Substitutions in a nanobody against Ordospora frataxin

The target is frataxin from Ordospora: MKQETEGMVSKVLYHKLANNALEALSERLDDEFIDAEQDYKDGNLQVKIQDIGEYVFNKQPYTMQIWASSPVTGPRKFDINRDGWTDSRSGVSLQSYIDRELEQIKMKQKRTSNGQ

The starting binder is a nanobody (VHH) of 126 residues: QVQLQESGGGLVAAGGSLRLSCAASGNFRSIRTMGWYRQAPGKERELVASIRAGGSTNYADSVKGRFTISRDNAKNTVYLAMASLKPEDTAVYYCAANDLLFPPYGGLLDEDYAYWGQGTQVTVSS

Predicted complex (target, then binder):
């Protein structure tokens, strides 16, 4: 069987890993932004952050990816492999991606608060 | 350094119940996933149940409906309530934890967990 012999993630495992990743993103964003509005259902996580915009993270089972839409840096696609979730183009991990995103948001909120 | 301290193991008759506890202590940023693994003699260590900081749980098929995982985030403590115990549940039970937001295997494999307890024996007699 092709998926069994490739040593790659099966569709069943993909769904488990993708669900875990969306839940982790939800938890991280909830920790960081108490006022953000979140809606998470059916493999789609939407997070509205005041004065920043809306993040959308969704499952893409056909390609076994997670797609991200950032109001700050735009769209990203993450592949699942033995190293975890990584950006399809750059290879940057989902962890590094979200850390950078949150840092940028915090810097924007700090500047807005100070420099208006 | 994170330490995991397990308690609650022991000998119980088939059909009985036990409750395992595991408290995390030490120097850590934030414990993200906690879980229980078990290893029976001659078998590979397997996931029993895991729970995320947000409360989401995952169970092995063999324990669904009989075991319940829960946690107290303020105490960084995870519990495993085991009911309707069977002889095949006999194993050393290990507490495991990670502080990674995106463990490579979603908390499903040993490699995802940075911290492990010493294990506690659960023996279910016929």
């Amino acid at each position: 069987m092709k998926q069994e012999t490739e040593g790659m993630v099966s569709k069943v495992l993909y769904h488990k890993l993708a669900n875990n990743a969306l839940e982790a993103l939800s938890e991280r964003l909830d920790d960081e932004f108490i006022d953000a509005e979140q809606d998470y259902k059916d493999g789609n996580l939407q997070v509205k952050i005041q004065d920043i915009g809306e993040y959308v993270f969704n499952k893409q089972p056909y390609t076994m990816q997670i797609w991200a839409s950032s109001p700050v840096t735009g769209p990203r696609k993450f592949d699942i492999n033995r190293d975890g979730w990584t950006d399809s183009r750059s290879g940057v991990s989902l962890q590094s991606y979200i850390d950078r995103e949150l840092e940028q948001i915090k810097m924007k909120q700090k500047r807005t608060s100070n420099g208006q | 350094q994170v330490q995991l301290q397990e308690s609650g193991g022991g000998l119980v008759a088939a059909g009985g119940s036990l409750r395992l506890s595991c408290a995390a202590s030490g120097n850590f940023r934030s414990i993200r996933t906690m879980g229980w693994y078990r290893q029976a003699p001659g078998k590979e260590r397997e996931l029993v149940a895991s729970i995320r900081a947000g409360g989401s749980t995952n169970y092995a098929d063999s324990v669904k409906g009989r075991f319940t995982i829960s946690r107290d985030n303020a105490k960084n403590t995870v519990y495993l309530a085991m009911a309707s115990l069977k002889p095949e549940d006999t194993a050393v039970y290990y507490c495991a934890a990670n502080d990674l937001l995106f463990p490579p295997y979603g908390g499903l494999l040993d490699e995802d967990y940075a911290y492990w307890g010493q294990g506690t024996q659960v023996t279910v007699s016929s």

The site is mostly helical. It takes in the target's N-terminus, a stretch from Lys16 to Asp31 that mixes charged and nonpolar side chains, and a second helical patch around Leu94 and Gln95, along with Tyr40 in a strand and Arg82 in a loop. Numbering is sequential along each chain and follows no antibody scheme. Every structure and outcome here reflects a computational prediction of the interface, with nothing measured in a laboratory.

Each candidate is built on the best design so far, called the parent sequence, and is compared with it.

Candidate 1 makes two substitutions in the binder's CDR3 loop, Pro104Gln and Leu108Tyr. Neither old residue has contacts to describe, since the starting nanobody cannot be placed reliably on the target. The pair ranks better and becomes the parent sequence. Gln104 hydrogen-bonds to the backbone of target Arg82, while Tyr108 rests against target Met1 and Lys16. A new polar group and a broad ring could each help anchor the loop, but their effects cannot be separated.

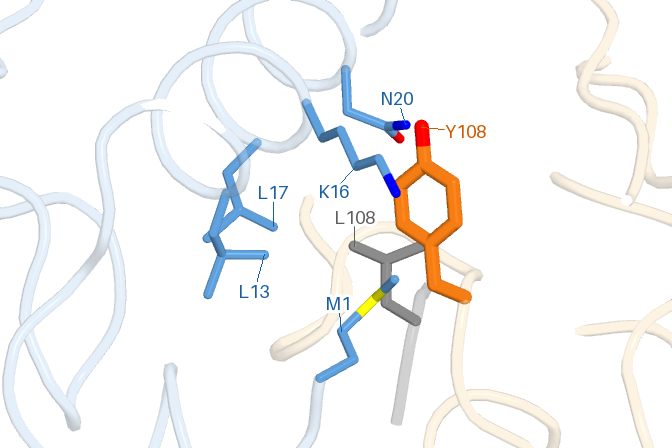
Leu108Tyr is shown with the old side chain in gray, the new one in orange, and target residues including Met1, Lys16 and Asn20 in blue. Only one of the repeated predictions is pictured each time, with dashes for its possible hydrogen bonds; the discussion ignores those that don't recur across predictions.

Candidate 2 combines Arg32Tyr in CDR1 with Phe102Leu in CDR3. Arg32 forms a salt bridge with target Asp31, though it lies near the like-charged Arg28. Phe102 nestles among target Ala21, Ala24, Leu25, Leu94 and Gln95. The change is predicted to be very damaging, leaving no dependable binding geometry. Losing the charge pair, underfilling a largely nonpolar patch, or both could be responsible.

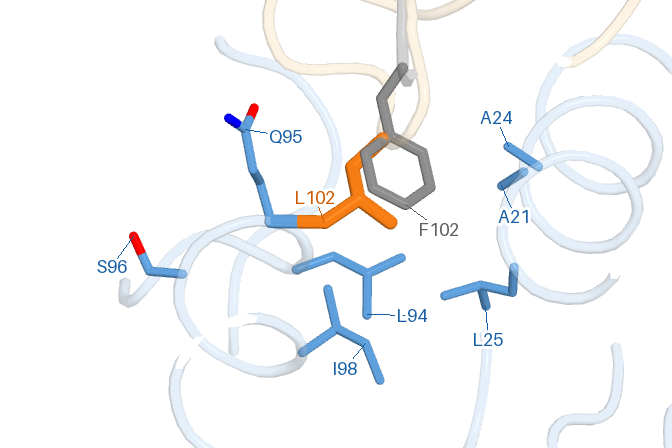
Phe102Leu is shown among target Ala21, Ala24, Leu25, Leu94 and Gln95.

Candidate 3 carries Asp99Glu, at a binder CDR3 position with no consistent target contact. It is expected to enhance affinity and is carried forward. Glu99 makes no lasting contact either, but binder Arg32 gains a salt bridge with target Glu27, and binder Glu111 loses its packing against target Lys2. The longer side chain may adjust the loops indirectly; its own contacts do not explain the gain.

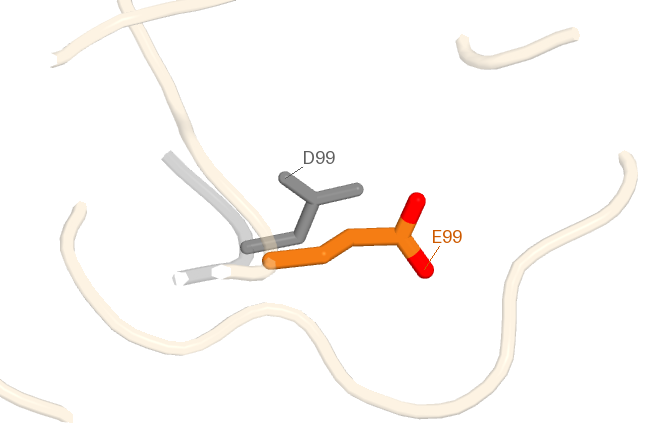
Asp99Glu is shown with no target residue close enough to draw.

Candidate 4 pairs Ser56Trp in CDR2 with Tyr108Arg. Ser56 touches and hydrogen-bonds to target Glu23, and Tyr108 lies against target Met1 and Lys16. This candidate ranks far worse, and its placement becomes uncertain. Arginine may be repelled by Lys16, while tryptophan removes the serine hydroxyl, so either could contribute.

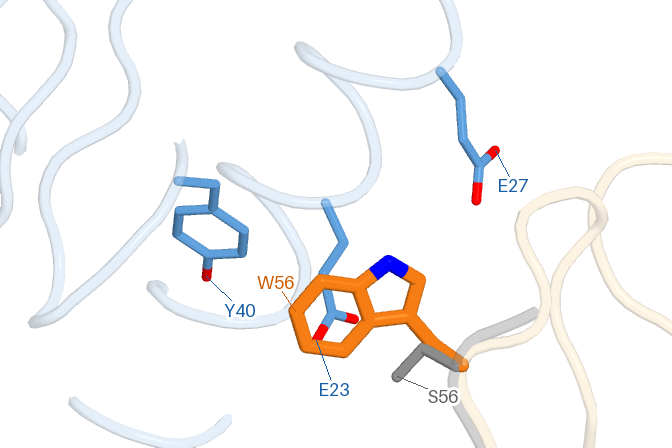
Ser56Trp is overlaid on the parent's pose near target Glu23, Glu27 and Tyr40.

Candidate 5 alters CDR2 with Ala53Pro and Ser56Asp. Ala53 only grazes target Glu27, whereas Ser56 has its hydrogen bond to target Glu23. Affinity is expected to fall sharply, and no trustworthy complex emerges. Aspartate would bring negative charge toward an acidic surface, and proline, which restricts the backbone, may distort the loop.

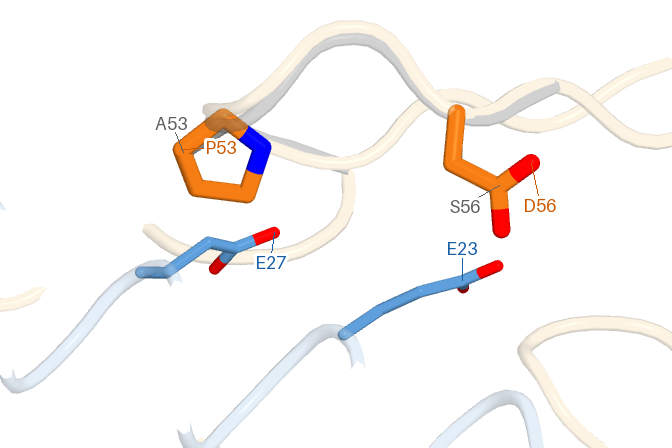
Ser56Asp and Ala53Pro are overlaid on the parent's pose beside target Glu23 and Glu27.

Candidate 6 introduces Arg52Tyr in CDR2 together with Phe102Tyr. Arg52 hydrogen-bonds to target Asn20, leans on Ala24 and forms a salt bridge with Glu27, while Phe102 occupies the neighboring nonpolar patch. The result ranks far worse, with no settled orientation. Tyrosine cannot replace arginine's charge, and at position 102 it may bury a hydroxyl without a partner.

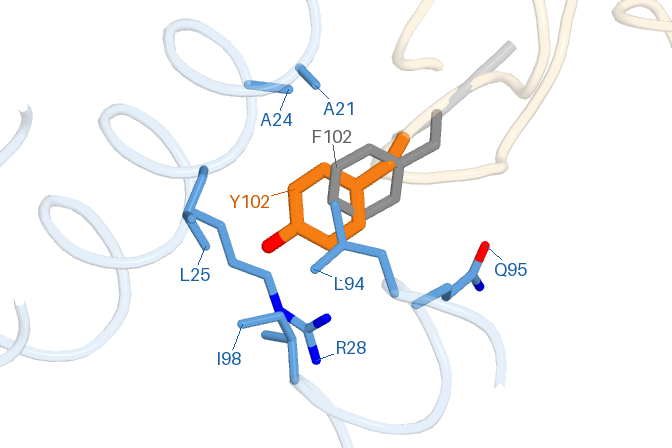
Phe102Tyr appears with target Ala21, Ala24, Leu25, Arg28, Leu94 and Gln95.

Candidate 7 makes Ser56Arg and Tyr108Glu, replacing the serine bonded to target Glu23 and the ring against target Met1 and Lys16. The pair is predicted to be severely damaging, and the interface is no longer well defined. Both new charges look complementary to their target neighbors, which suggests that charge matching alone does not make up for lost shape and packing.

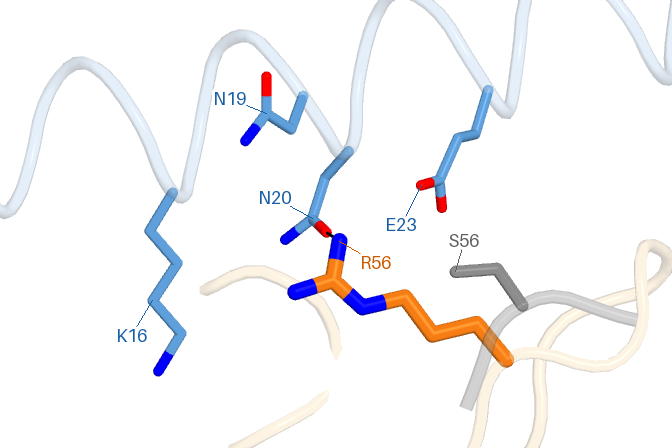
Ser56Arg is drawn near target Lys16, Asn19, Asn20 and Glu23.

Candidate 8 joins Ala53Trp to Phe102Val. The alanine sits at the edge of target Glu27, and the phenylalanine reaches target Leu25 and Leu94. This combination ranks far worse and cannot be positioned with confidence. Valine is probably too short to span the patch, and tryptophan may crowd CDR2.

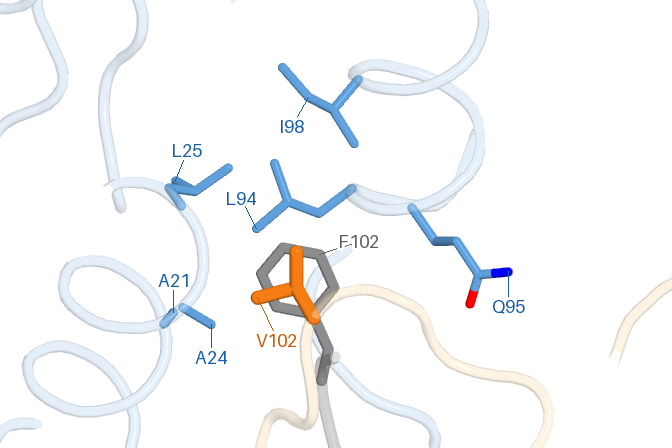
Phe102Val is shown with target Ala21, Ala24, Leu25, Leu94 and Gln95.

Candidate 9 has Arg52Phe and Phe102Asn, affecting a salt bridge to target Glu27 and the packing around target Leu25. It is expected to reduce affinity greatly, and no clear binding mode remains. The likely problem is mismatched chemistry, with a nonpolar ring facing polar partners and a small amide facing nonpolar ones.

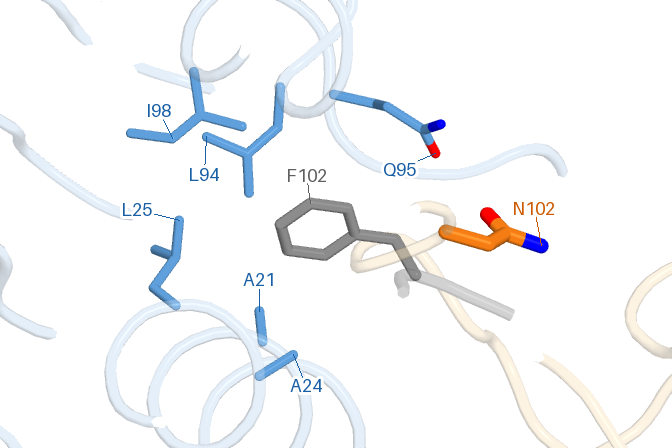
Phe102Asn appears among target Ala21, Ala24, Leu25, Leu94 and Gln95.

Candidate 10 changes CDR3 through Leu101Phe and Glu111Val. Leu101 lies against target Ala24 and Arg28, and Glu111 forms a salt bridge with target Lys2. The candidate ranks far worse, without a reliable fit. Valine cannot keep the charge pair, and a rigid ring may suit the helix surface less well than leucine does.

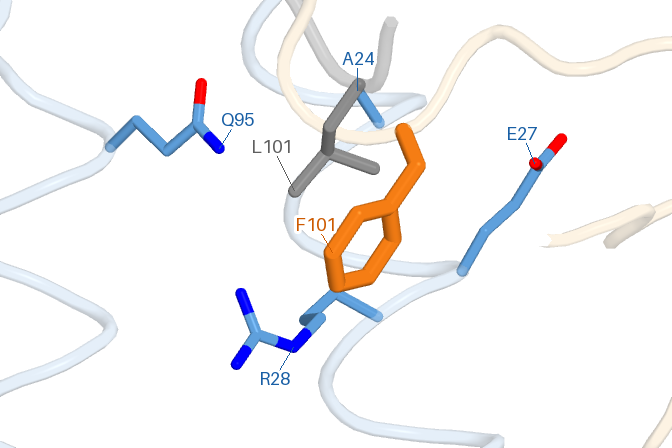
Leu101Phe is drawn beside target Ala24, Glu27, Arg28 and Gln95.

Candidate 11 makes Tyr108Glu alone, replacing the ring that meets target Met1 and Lys16. It is predicted to be highly damaging, and the nanobody loses its defined placement. Methionine and the hydrocarbon stem of lysine offer a greasy surface that a ring probably covers better than a carboxylate. This substitution is enough to account for candidate 7, leaving the effect of Ser56Arg unknown.

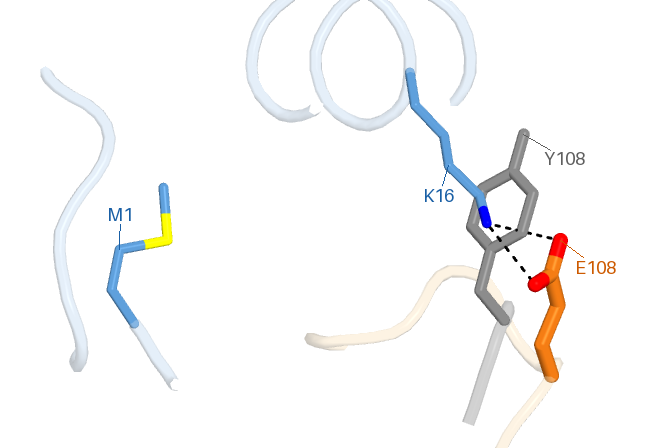
Tyr108Glu is shown next to target Met1 and Lys16.

Candidate 12 combines Arg32Tyr with Ala53Ser. In the parent sequence, Arg32 pairs with target Glu27 and Asp31, and Ala53 brushes Glu27. The candidate ranks far worse, although a complex is still modelled. Tyr32 only skims target Arg28, Gln95 and Asp99, and Ser53 has no steady partner. Other contacts shift: binder Ser56 moves its hydrogen bond from target Glu23 to Glu27, binder Gly54 loses its backbone bond to Glu27, and binder Arg52 trades packing on Ala24 for a salt bridge with Glu23. The backbone of binder Leu101 also bonds to target Gln95. These gains apparently fail to offset the losses, among which the Arg32 salt bridges may matter most.

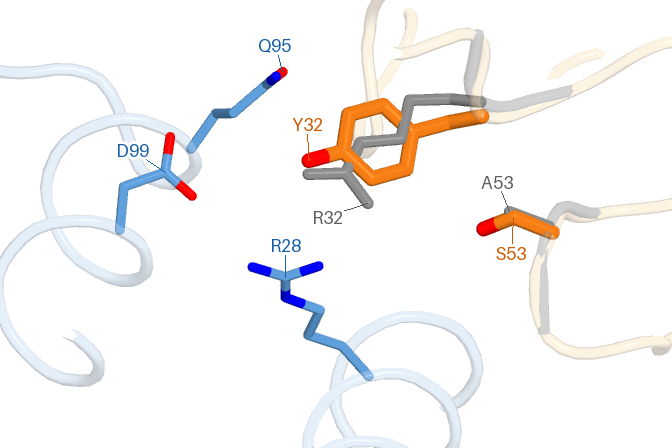
Arg32Tyr and Ala53Ser are shown with the old binder laid onto the new pose, near target Arg28, Gln95 and Asp99.

Candidate 13 carries Ser56Tyr, exchanging the small residue hydrogen-bonded to target Glu23 for an aromatic one. It is predicted to be advantageous and becomes the parent sequence. Tyr56 lies against target Glu23, Ser26 and Tyr40 and hydrogen-bonds to Ser26. Binder Arg52 gains packing with Glu23, while binder Gln104 loses its bond to target Arg82. Tyrosine plausibly helps by covering more surface while still offering a hydroxyl, so bulk alone is no obstacle here.

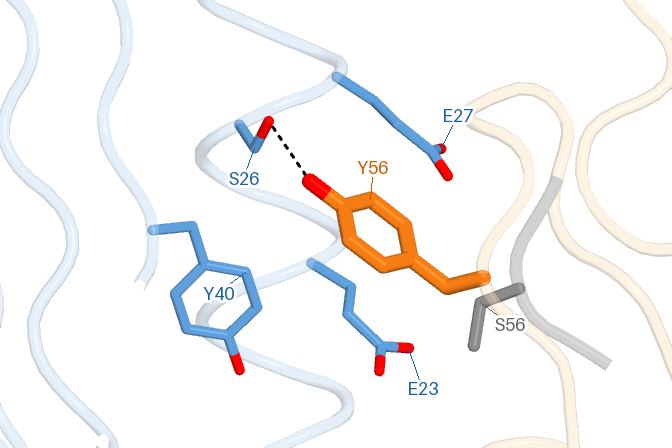
Ser56Tyr appears with target Glu23, Ser26, Glu27 and Tyr40.

Candidate 14 makes Leu101Tyr and Leu109Ile in CDR3. Leu101 contacts target Ala24 and Arg28, and Leu109 contacts target Met1 and Lys2. A large loss of affinity is expected, with no credible arrangement of the two chains. As in candidate 10, a ring at 101 may fit poorly, but isoleucine's branching near the backbone could also disturb the loop.

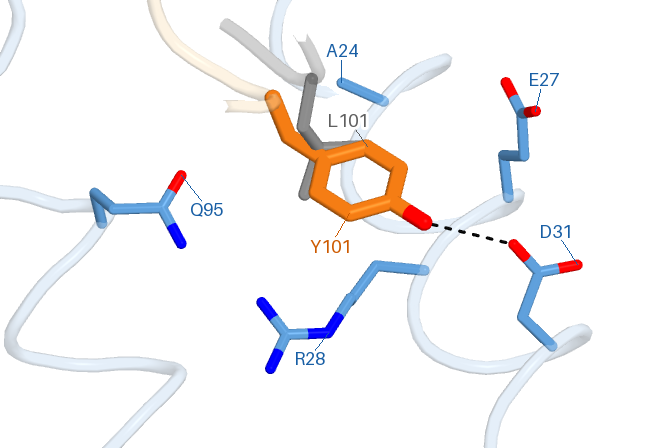
Leu101Tyr is drawn near target Ala24, Glu27, Arg28, Asp31 and Gln95.

Candidate 15 pairs Arg52Gln with Tyr56Phe. Arg52 now runs along target Asn20, Glu23, Ala24 and Glu27, and Tyr56 hydrogen-bonds to target Ser26. The pair ranks far worse, and its contacts cannot be assigned reliably. Glutamine lacks arginine's charge and reach, and phenylalanine lacks the hydroxyl, so lost polar interactions are a reasonable explanation.

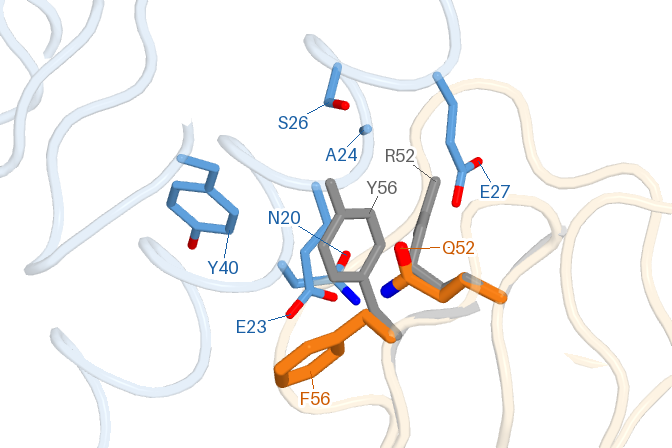
Tyr56Phe and Arg52Gln are overlaid on the parent's pose with target Asn20, Glu23, Ser26, Glu27 and Tyr40.

Candidate 16 introduces Ala53Gln where alanine makes glancing contact with target Glu27. It is predicted to be tolerated, ranking about the same, and the parent sequence is kept. Glutamine also scarcely reaches Glu27, so its extra length seems to add little.

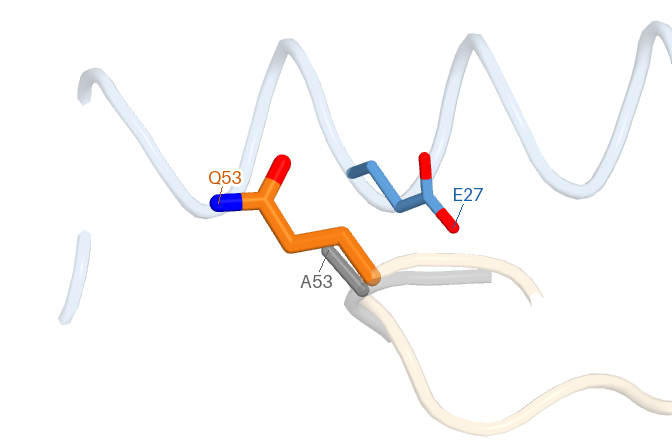
Ala53Gln is shown beside target Glu27.

Candidate 17 combines Ala53Met with Gly54Ala in CDR2. Ala53 lightly touches target Glu27, to which the Gly54 backbone is hydrogen-bonded. The pair ranks better and is carried forward. Both new residues press against Glu27 and hydrogen-bond to it through their backbones. Closer enclosure of the glutamate, perhaps with a stiffer loop once glycine is gone, may explain the gain, though neither substitution can be credited alone.

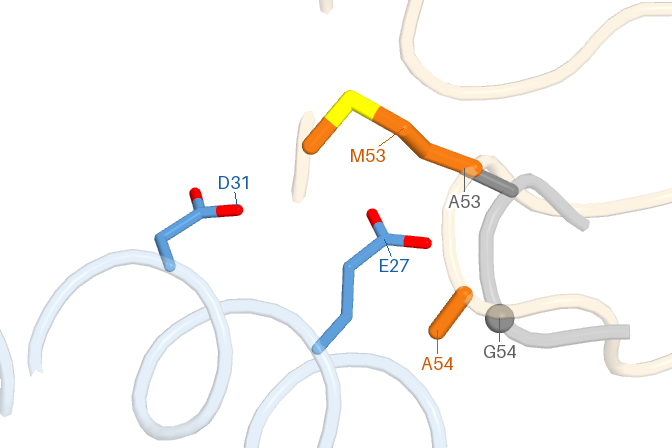
Ala53Met and Gly54Ala appear with target Glu27 and Asp31.

Candidate 18 makes Arg52Asn and Phe102Trp, replacing the arginine that spans target Asn20 to Glu27 and the ring seated by target Leu25 and Leu94. It is predicted to be very damaging, and no convincing complex results. Asparagine is short and uncharged, and tryptophan may be too large for the patch.

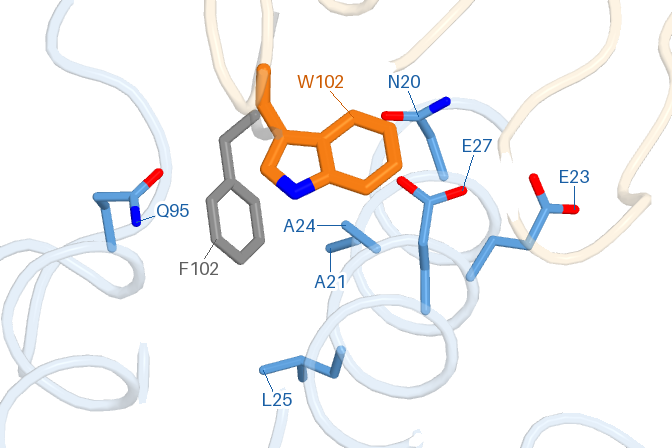
Phe102Trp is overlaid on the parent's pose near target Ala21, Ala24, Leu25 and Gln95.

The best design is candidate 17, which carries Ala53Met, Gly54Ala, Ser56Tyr, Asp99Glu, Pro104Gln and Leu108Tyr. It ranks far better than the start, and its interface is predicted with confidence.

Its sequence is: QVQLQESGGGLVAAGGSLRLSCAASGNFRSIRTMGWYRQAPGKERELVASIRMAGYTNYADSVKGRFTISRDNAKNTVYLAMASLKPEDTAVYYCAANELLFPQYGGYLDEDYAYWGQGTQVTVSS

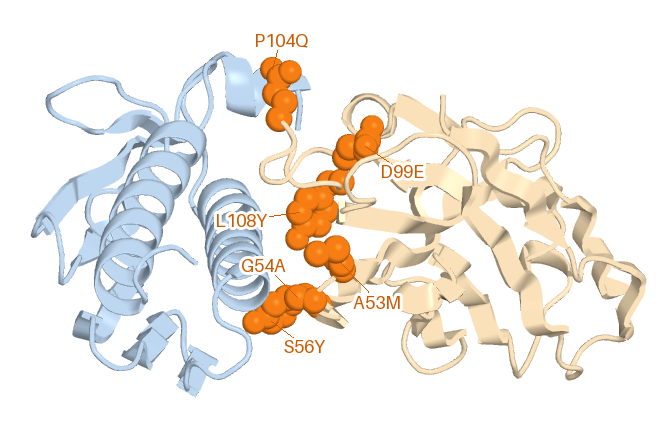
The whole final complex shows the target in pale blue and the binder in pale orange, with side chains that differ from the start as orange spheres.

Against this target, the predictions favor a binder that surrounds the acidic side of the helix with positive charge and hydrogen bonds. Binder Arg32 pairs with target Glu27 and Asp31, while binder Arg52, Met53 and Ala54 converge on Glu27. Tyrosine at binder position 56 extends the interface to target Ser26 and Tyr40. Glutamate is favored over aspartate at binder position 99, apparently for indirect reasons.

In CDR3, the predictions favor well-fitted nonpolar surface: Phe102 in the patch around target Leu25 and Leu94, Leu101 against target Ala24 and Arg28, and Tyr108 on target Met1 and Lys16. Binder Tyr105 and Leu109 cover the target's N-terminus, binder Glu111 pairs with target Lys2, and the backbone of binder Gly106 bonds to target Asn20.

The clearest thing to avoid is glutamate at binder position 108, despite the lysine nearby. Every candidate that replaces binder Arg32, Arg52, Leu101 or Phe102 also ranks far worse, even with similar side chains. Those substitutions always come with a second change, so their individual costs are unknown, but the predictions favor keeping all four residues and adding packing beside them in CDR2.